The starting design is an antibody Fv, a pair of heavy-chain and light-chain variable domains, seated against helices and a connecting loop of an Fe2+/Zn2+ uptake regulation protein from Cytophagales. All structures and binding effects described here come from computation, and none has been measured.

Target sequence: MHHFPSPTDFLKKHELRKTPCRMAILESFLNTQNALSHQNIEELVGEEFDRVTIYRTLTSFEEKGILHRVPNMSGQAKYALCESNCDEHQHKENHVHFKCQECQNVYCLSQVQLPDLNLPQGYKVEEAEFLLSGTCDKCNF

Starting design: VH: QVQLQESGPGLVKPSQTLSLTCSFSGFSLSAKGMAVGWIRQPSGKGLEWLAHIWSSGKDYYNPSLKSRLTISKDTSKNQVSLKITSVTAADTAVYFCAHSRFPPGAYDYWGQGTLVTVSS VL: DIQMTQSTSSLSASVGDRVTITCRASQSVVNFLNWYQQKPGKAVKLLIYYASTLQSGVPSRFSGSGSGTDYTLTISSLQQEDFATYFCQQDFDRHYTFGQGTKLEIK

Structure prediction before any mutation:
Amino acid sequence: MHHFPSPTDFLKKHELRKTPCRMAILESFLNTQNALSHQNIEELVGEEFDRVTIYRTLTSFEEKGILHRVPNMSGQAKYALCESNCDEHQHKENHVHFKCQECQNVYCLSQVQLPDLNLPQGYKVEEAEFLLSGTCDKCNF
Amino acid sequence: QVQLQESGPGLVKPSQTLSLTCSFSGFSLSAKGMAVGWIRQPSGKGLEWLAHIWSSGKDYYNPSLKSRLTISKDTSKNQVSLKITSVTAADTAVYFCAHSRFPPGAYDYWGQGTLVTVSS
Amino acid sequence: DIQMTQSTSSLSASVGDRVTITCRASQSVVNFLNWYQQKPGKAVKLLIYYASTLQSGVPSRFSGSGSGTDYTLTISSLQQEDFATYFCQQDFDRHYTFGQGTKLEIK
């Protein structure tokens, strides 16, 4: 069972002041337990907060290591909560994401490790993303 | 079916206040995520966004005109009003109101427009 | 404010042509970019929202693409009824802005 802190504890851990927008966005991620796009977040909180405020909050959370971007081949960038070992500006989540073709949810499979890649000499990896597509356990009877 | 219709004075003298009303049907500003915006178009020119009001009462204004604009809603009458103070000939235009629903928030239904002429 | 520029004010084309209309923002609008069609005597019509999503009831010959600051509206095979003025509009920032419009005329 993954332990996620409360929104207040998340902000405190990452040295961010509590604002209504930061609280609402964190609460949205904690309640859905899923990757969310900017549009998904706007559906949840957009009547209270404008698009620029939401966008800047998401960017700040990514920079602070609260959120990471999830690979999405067909649309808007999606974001997911980082596990508690992310560093500011230095870390992209190096784990597998799974897109279910039935329910369209994107899951972070934190227990699945990325394969090691053998690159030609002289190549430098700055970012690696691994996205699987298929049928999730809830849609696979 | 969403429908909007603008009404206004047609002719306004300089320095007066222009009052416009958008009457609509097929949606309610008591419903979450609904909004009405105002856009104008001077003859032979492009579209100029003026103001936008959400069902929550939150409003947005074109900053170049903000001191002269007031947008308001009357949810029970299905109406949104726009006032423009201290009008000049530059305010002569066709005025449109338009519906928006988030998501996604684009202006998906527009009225036919009403011409307002500011005569000197 | 975010300025929206449609560099072409008018464009001539024939029925059946592929037409591309461009729109540039002064800063990124994060795909919050809409396209509208205006014909004389008719209500303004939403074609595309969120850069590339086709509004319900709009023919599939219309498409939108782009990201960041650069966006395009494409009509894949121009029809007689498509001669109109086309406006882009950003709704990323609360101070919404329109491009100047591109008038599409019959050649």
């Amino acid at each position: 069972m993954h332990h996620f802190p409360s929104p207040t504890d998340f902000l405190k851990k990452h040295e961010l002041r509590k604002t209504p927008c930061r609280m609402a966005i964190l609460e949205s991620f904690l309640n859905t337990q899923n990757a969310l796009s900017h549009q998904n977040i706007e559906e949840l909180v957009g009547e209270e907060f404008d698009r620029v405020t939401i966008y800047r909050t998401l960017t700040s959370f990514e920079e602070k290591g609260i959120l990471h971007r999830v690979p999405n081949m067909s649309g808007q960038a999606k974001y997911a909560l980082c596990e508690s070992n992310c560093d500011e500006h230095q870390h992209k989540e190096n784990h597998v994401h799974f897109k279910c073709q039935e329910c369209q949810n994107v899951y972070c499979l934190s227990q699945v490790q990325l394969p090691d890649l053998n690159l030609p000499q002289g190549y430098k990896v700055e970012e690696a993303e691994f996205l699987l597509s298929g049928t999730c356990d809830k849609c696979n009877f | 079916q969403v429908q909007l219709q603008e009404s206004g004075p047609g002719l306004v003298k300089p320095s007066q206040t222009l009052s416009l009303t958008c009457s609509f049907s097929g949606f309610s500003l008591s419903a979450k995520g609904m909004a009405v915006g105002w856009i104008r178009q001077p003859s032979g020119k492009g579209l100029e966004w003026l103001a936008h009001i959400w069902s929550s009462g939150k409003d947005y204004y074109n900053p170049s005109l903000k001191s002269r604009l007031t947008i308001s809603k009357d949810t029970s009458k299905n109406q949104v009003s726009l006032k423009i103070t201290s009008v000049t000939a530059a305010d002569t235009a066709v005025y449109f109101c338009a519906h928006s629903r988030f998501p996604p928030g684009a202006y998906d239904y527009w009225g036919q427009g009403t011409l307002v002429t500011v005569s000197s | 404010d975010i300025q929206m520029t449609q560099s072409t004010s008018s464009l001539s084309a024939s029925v059946g042509d592929r037409v591309t209309i461009t729109c540039r923002a002064s800063q990124s609008v994060v795909n919050f970019l809409n396209w509208y069609q205006q014909k004389p005597g008719k209500a303004v019509k939403l074609l595309i929202y969120y850069a590339s999503t086709l509004q319900s009831g709009v023919p599939s010959r219309f498409s939108g693409s782009g990201s960041g600051t650069d966006y395009t509206l494409t009509i894949s095979s121009l029809q007689q009824e498509d001669f109109a003025t086309y406006f882009c509009q950003q709704d990323f920032d609360r101070h919404y802005t329109f491009g100047q419009g591109t008038k599409l005329e019959i050649k």

Residues are numbered sequentially along each chain, not by an antibody scheme. The contacts come from the binding loops, or CDRs. Heavy-chain Gly33 and Ser55 hydrogen-bond to target Glu47, while heavy-chain Phe102 and Pro103 rest against target Gly46 and Glu43. Both chains meet at target Arg51, which forms a hydrogen bond with the backbone of heavy-chain Pro104 and a salt bridge with light-chain Asp91, and touches light-chain Phe32 and Phe92.

Each mutant is compared with its parent, the best design so far.

## Light-chain F32W

Predicted affinity is lower with F32W in CDR-L1. The parent's phenylalanine lies against target His38 and Arg51. The larger tryptophan may be hard to fit there, but the mutant has no reliable pose to confirm this, and it is dropped.

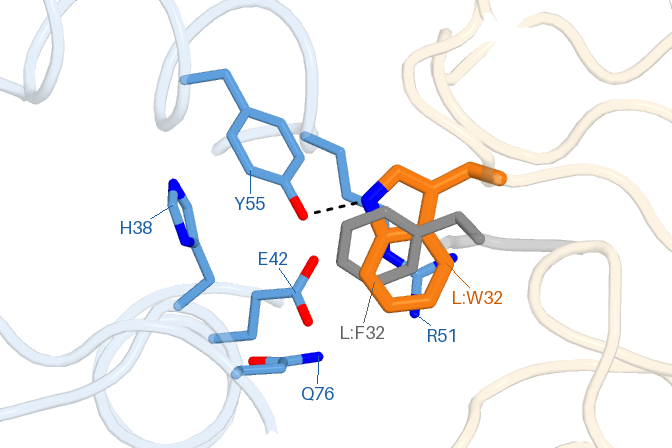
Light-chain F32W, with the old side chain in gray, the new one in orange, and target His38, Glu42, Arg51, Tyr55 and Gln76 in blue. Only one of the repeated predictions is pictured each time, with dashes for its possible hydrogen bonds; the text follows the consensus of the predictions, so the two can differ.

## Heavy-chain P103A and light-chain R94N

Pairing P103A in CDR-H3 with R94N in CDR-L3 leaves predicted affinity about the same. Alanine touches target Gln39 where proline touched Glu43, and asparagine makes a hydrogen bond to target Asp50 in place of arginine's salt bridge. The backbone of heavy-chain Phe102 also gains a hydrogen bond to target Arg51. These shifts may balance out, and the parent stays.

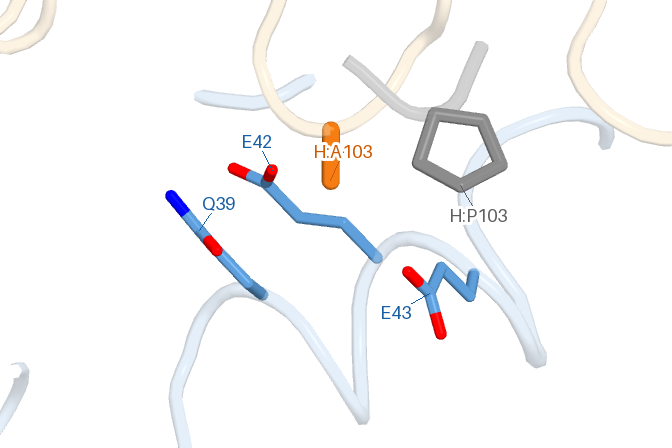
Heavy-chain P103A beside target Gln39, Glu42 and Glu43.

## Heavy-chain Y60N and light-chain F92I

Y60N in CDR-H2 and F92I in CDR-L3 together lower predicted affinity. Heavy-chain Tyr60 only grazes target Asp50, whereas light-chain Phe92 spans target Arg51, Val52 and Tyr55. Losing the phenylalanine seems the likelier cause, but the effects cannot be separated and the mutant's placement is uncertain. Neither replacement is kept.

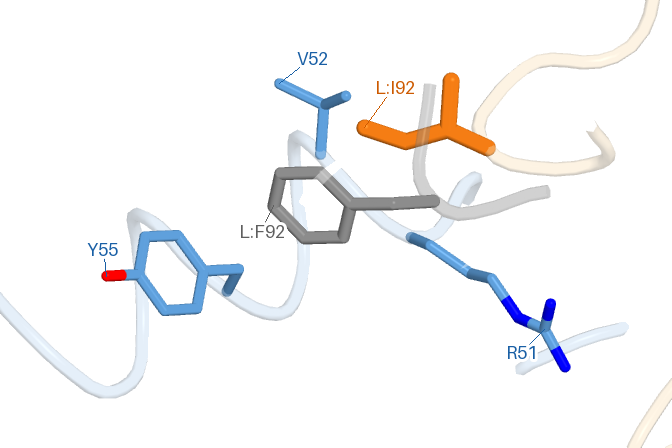
Light-chain F92I with target Arg51, Val52 and Tyr55.

## Light-chain R94T

R94T makes little difference to predicted affinity and is not adopted. Threonine still touches target Asp50 but has no charge with which to form a salt bridge. The bridge appears dispensable in this parent, perhaps because pairing charges also carries the cost of stripping water from them.

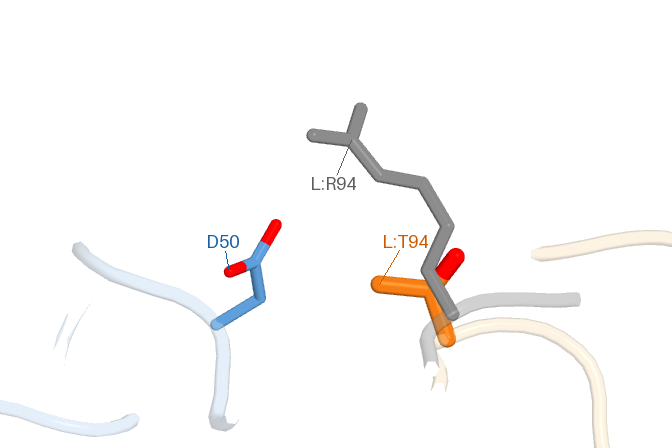
Light-chain R94T next to target Asp50.

## Light-chain F32N/D93W

With F32N/D93W, predicted affinity is far lower, and the parent stands. The first replacement removes the ring beside target His38 and Arg51. The second puts a bulky indole in CDR-L3, where aspartate scarcely reached target Val52. With no dependable pose, the loss cannot be assigned to either.

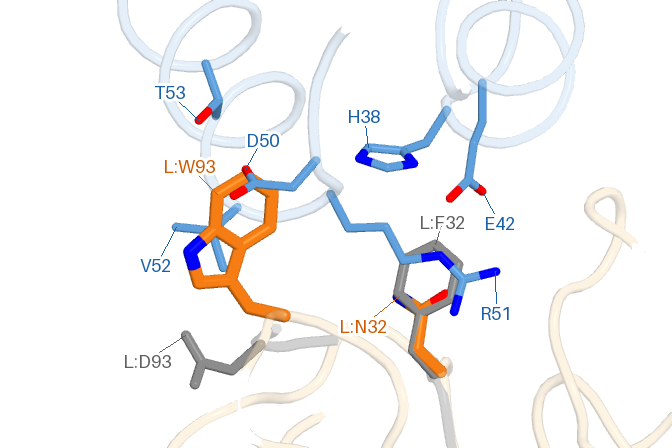
Light-chain F32N/D93W laid onto the parent's pose, with target His38, Glu42 and Asp50 through Thr53.

## Light-chain F32G

F32G gives lower predicted affinity and is discarded. Glycine offers no side chain to replace the contacts with target His38 and Arg51, and it can loosen a loop. Either effect could contribute, though the mutant's binding geometry is unresolved.

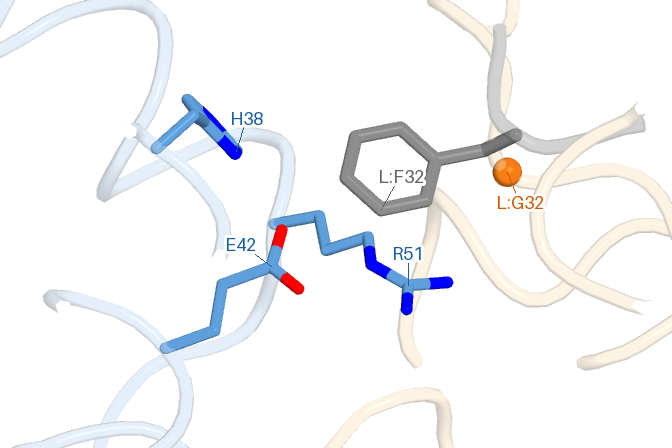
Light-chain F32G near target His38, Glu42 and Arg51.

## Light-chain Y50T

Predicted affinity is essentially unchanged by Y50T in CDR-L2. Tyrosine leans on target Gln76, while threonine finds no consistent partner. Elsewhere, heavy-chain Trp54 gains packing against target Glu47, and heavy-chain Ser56 gains hydrogen bonds to it. The tyrosine's contact seems either minor or compensated, and the starting design remains the parent.

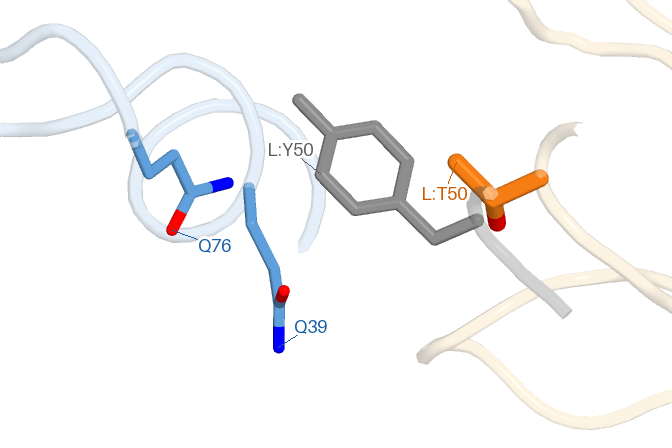
Light-chain Y50T with target Gln39 and Gln76.

## Light-chain F92E

The F92E mutant has far lower predicted affinity and is rejected. A carboxylate replaces the ring that covered target Arg51, Val52 and Tyr55, and no trustworthy pose emerges. Despite the nearby arginine, this spot probably needs a broad nonpolar surface more than a negative charge.

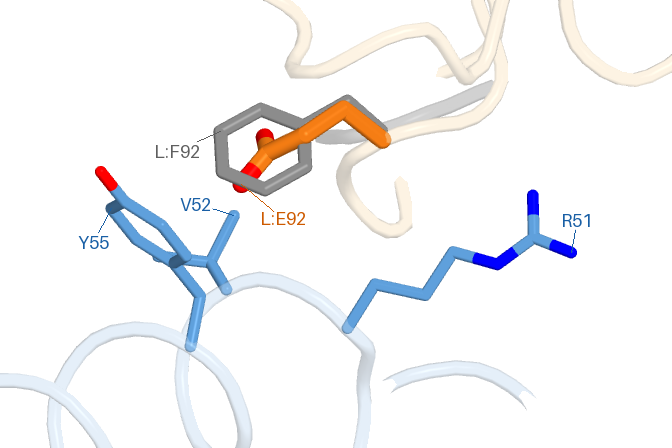
Light-chain F92E laid onto the parent's pose, beside target Arg51, Val52 and Tyr55.

## Heavy-chain F102I/P104Q

With F102I/P104Q in CDR-H3, predicted affinity is far higher, and this mutant becomes the parent. Phenylalanine packed only against target Gly46, but isoleucine reaches target Glu42, Glu43, Gly46 and Glu47. A branched hydrocarbon can suit such an acidic patch, because glutamates have nonpolar stems and glycine leaves room on the helix surface.

Heavy-chain Gln104 keeps the backbone hydrogen bond to target Arg51. Heavy-chain Trp54 and Ser56 also engage target Glu47, although they did so in light-chain Y50T without a net benefit. The isoleucine's fit is a plausible explanation, but neither replacement is tested alone, so the credit belongs to the pair.

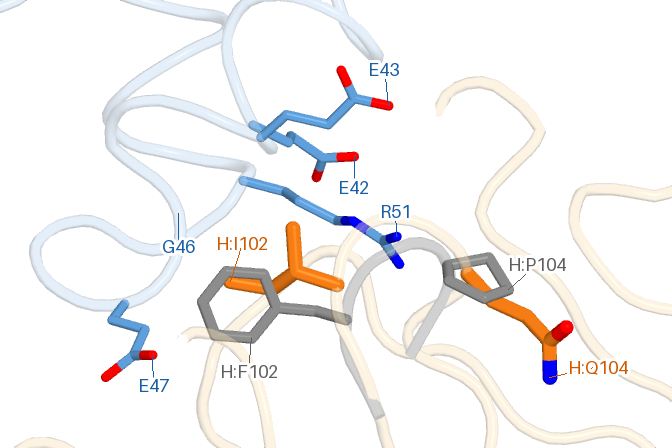
Heavy-chain F102I/P104Q with target Glu42, Glu43, Gly46, Glu47 and Arg51.

## Heavy-chain P103S/Q104P

P103S/Q104P lowers predicted affinity and is not retained. In the new parent, heavy-chain Pro103 sits against target Gln39 and Glu43, and its backbone hydrogen-bonds to target Arg51. Serine keeps the packing and adds a hydrogen bond to Gln39, but loses the one to Arg51. Heavy-chain position 104 holds its own backbone bond as proline. The lost bond or altered loop geometry may be responsible.

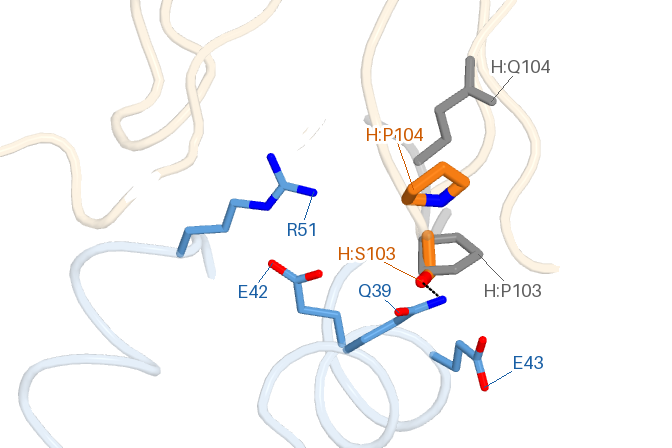
Heavy-chain P103S/Q104P with target Gln39, Glu42, Glu43 and Arg51.

## Light-chain F92I

On its own, F92I makes predicted affinity far lower, so the parent stays. Isoleucine packs against target Arg51 and Val52 and makes backbone hydrogen bonds with both, but misses target Tyr55. Light-chain Arg94 also loses its salt bridge and backbone hydrogen bond to target Asp50. Hydrophobicity alone appears insufficient: the ring may be needed to reach the tyrosine and position the loop.

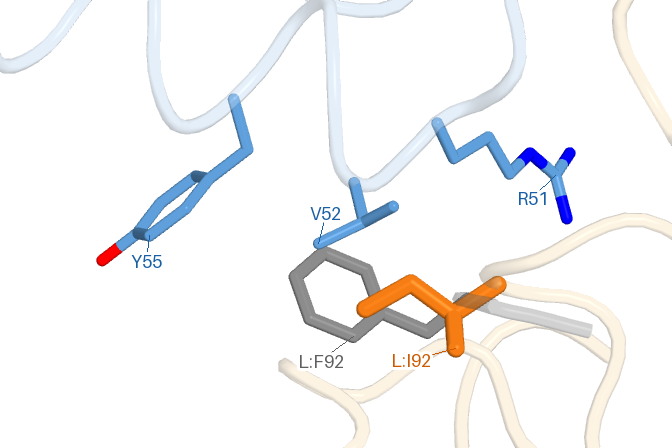
Light-chain F92I beside target Arg51, Val52 and Tyr55.

## Light-chain F32S

Predicted affinity is higher with F32S, which is carried forward into the parent. Serine trades the ring's packing against target His38 and Arg51 for a hydrogen bond to Arg51. A close approach between two negative charges, light-chain Asp93 and target Asp50, also disappears. The small hydroxyl may supply a well-placed polar contact that glycine and tryptophan cannot. Those replacements were made in an earlier parent, however, as was asparagine, which came with a second change.

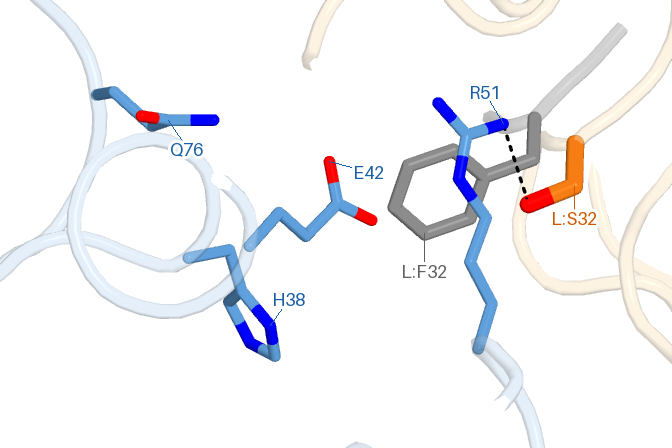
Light-chain F32S with target His38, Glu42, Arg51 and Gln76.

## Heavy-chain K32V/P103Y

K32V/P103Y results in far lower predicted affinity and is dropped. Heavy-chain Lys32, in CDR-H1, only skims target Glu43, Leu44 and Glu47, but its charge may complement this acidic patch. Tyrosine could also crowd the space where heavy-chain Pro103 meets target Gln39 and Glu43. Without a reliable pose, both ideas remain conjecture.

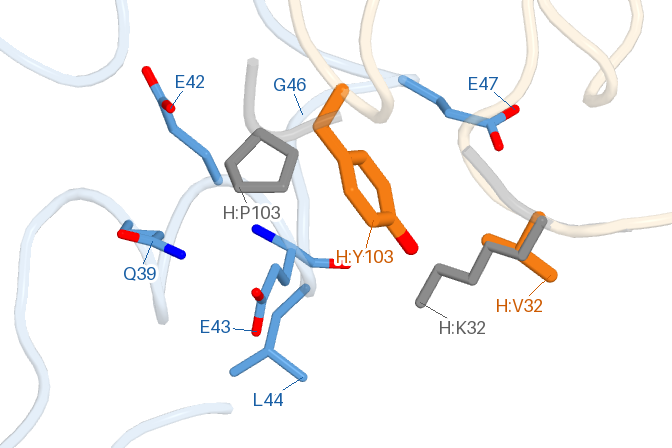
Heavy-chain K32V/P103Y laid onto the parent's pose, with target residues including Gln39, Glu43, Leu44 and Glu47.

## Heavy-chain I102V and light-chain R94S

Predicted affinity is far lower when I102V is combined with R94S, and neither is kept. Valine is one carbon smaller and may fill the patch around target Gly46 less well, while serine cannot form arginine's salt bridge to target Asp50. Earlier tolerance at light-chain position 94 casts suspicion on the valine, but the parent has since changed and this mutant cannot be placed with confidence.

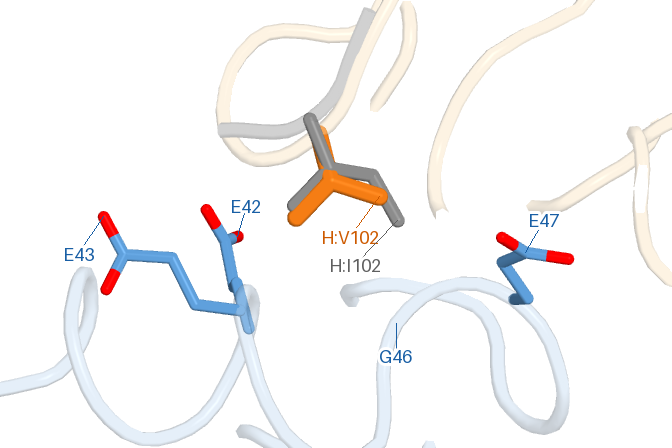
Heavy-chain I102V laid onto the parent's pose, with target Glu42, Glu43, Gly46 and Glu47.

## Light-chain Y50S

Y50S leaves predicted affinity roughly level, and the parent is retained. The tyrosine now only brushes target Arg51, and serine makes no lasting contact. As with threonine, the result suggests that this position contributes little.

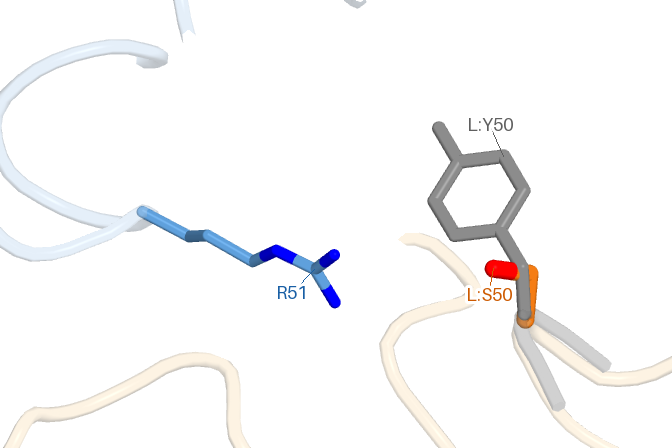
Light-chain Y50S near target Arg51.

## Light-chain F92I/R94H

For F92I/R94H, predicted affinity is far lower. Isoleucine again misses target Tyr55, and histidine touches target Asp50 without the former salt bridge or backbone hydrogen bond. New hydrogen bonds from heavy-chain Lys32 and Tyr60 to the target backbone apparently do not compensate. The pair is rejected, though F92I alone could account for the loss.

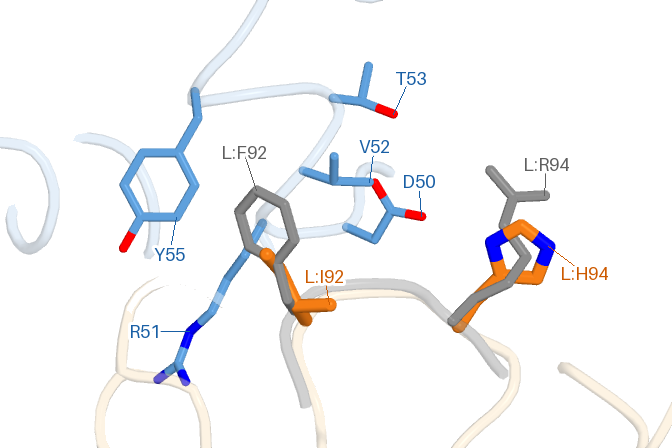
Light-chain F92I/R94H with target Asp50, Arg51, Val52, Thr53 and Tyr55.

## Heavy-chain G105E and light-chain F92L

Combining G105E in CDR-H3 with F92L gives far lower predicted affinity, leaving the parent in place. Glutamate adds bulk and charge where glycine hardly met target Arg51, and leucine lacks the flat ring that lay against target Arg51, Val52 and Tyr55. No convincing pose is available to show which matters more.

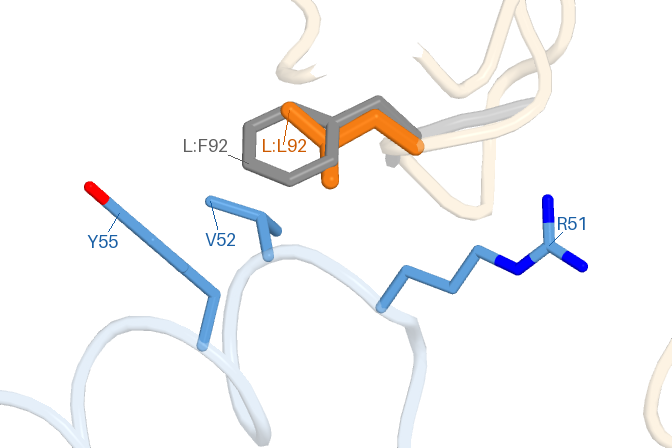
Light-chain F92L laid onto the parent's pose, with target Arg51, Val52 and Tyr55.

## The resulting design

The best design carries heavy-chain F102I/P104Q and light-chain F32S. Its predicted affinity is far higher than that of the starting design, and its interface is modelled with moderate confidence.

Final design: VH: QVQLQESGPGLVKPSQTLSLTCSFSGFSLSAKGMAVGWIRQPSGKGLEWLAHIWSSGKDYYNPSLKSRLTISKDTSKNQVSLKITSVTAADTAVYFCAHSRIPQGAYDYWGQGTLVTVSS VL: DIQMTQSTSSLSASVGDRVTITCRASQSVVNSLNWYQQKPGKAVKLLIYYASTLQSGVPSRFSGSGSGTDYTLTISSLQQEDFATYFCQQDFDRHYTFGQGTKLEIK

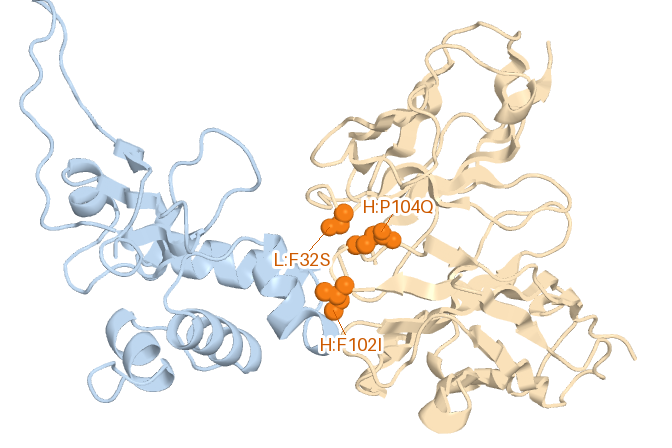
The whole final complex, with the target in pale blue, the binder in pale orange and the side chains that differ from the start as orange spheres.

## What this target wants

The predictions favor a binder that surrounds target Arg51 and packs closely on either side of it. On one side, light-chain position 92 is best left as phenylalanine, which reaches target Tyr55. On the other, heavy-chain Ile102, introduced together with Gln104, fits among the target glutamates around Gly46. Arg51 itself takes polar partners: the small light-chain Ser32, the acidic light-chain Asp91, and the backbones of heavy-chain Pro103 and Gln104. Heavy-chain Gly33, Trp54, Ser55 and Ser56 hold target Glu47, though none of them is varied here.

Light-chain position 50 tolerates small polar residues. Light-chain position 94 tolerates threonine in the starting design, but arginine remains the cautious choice opposite target Asp50. The predictions argue against aliphatic or acidic residues at light-chain position 92, and against tryptophan or glycine at light-chain position 32. More tentatively, since the evidence comes from paired replacements, they discourage shortening heavy-chain Ile102 or putting a bulky ring at heavy-chain position 103.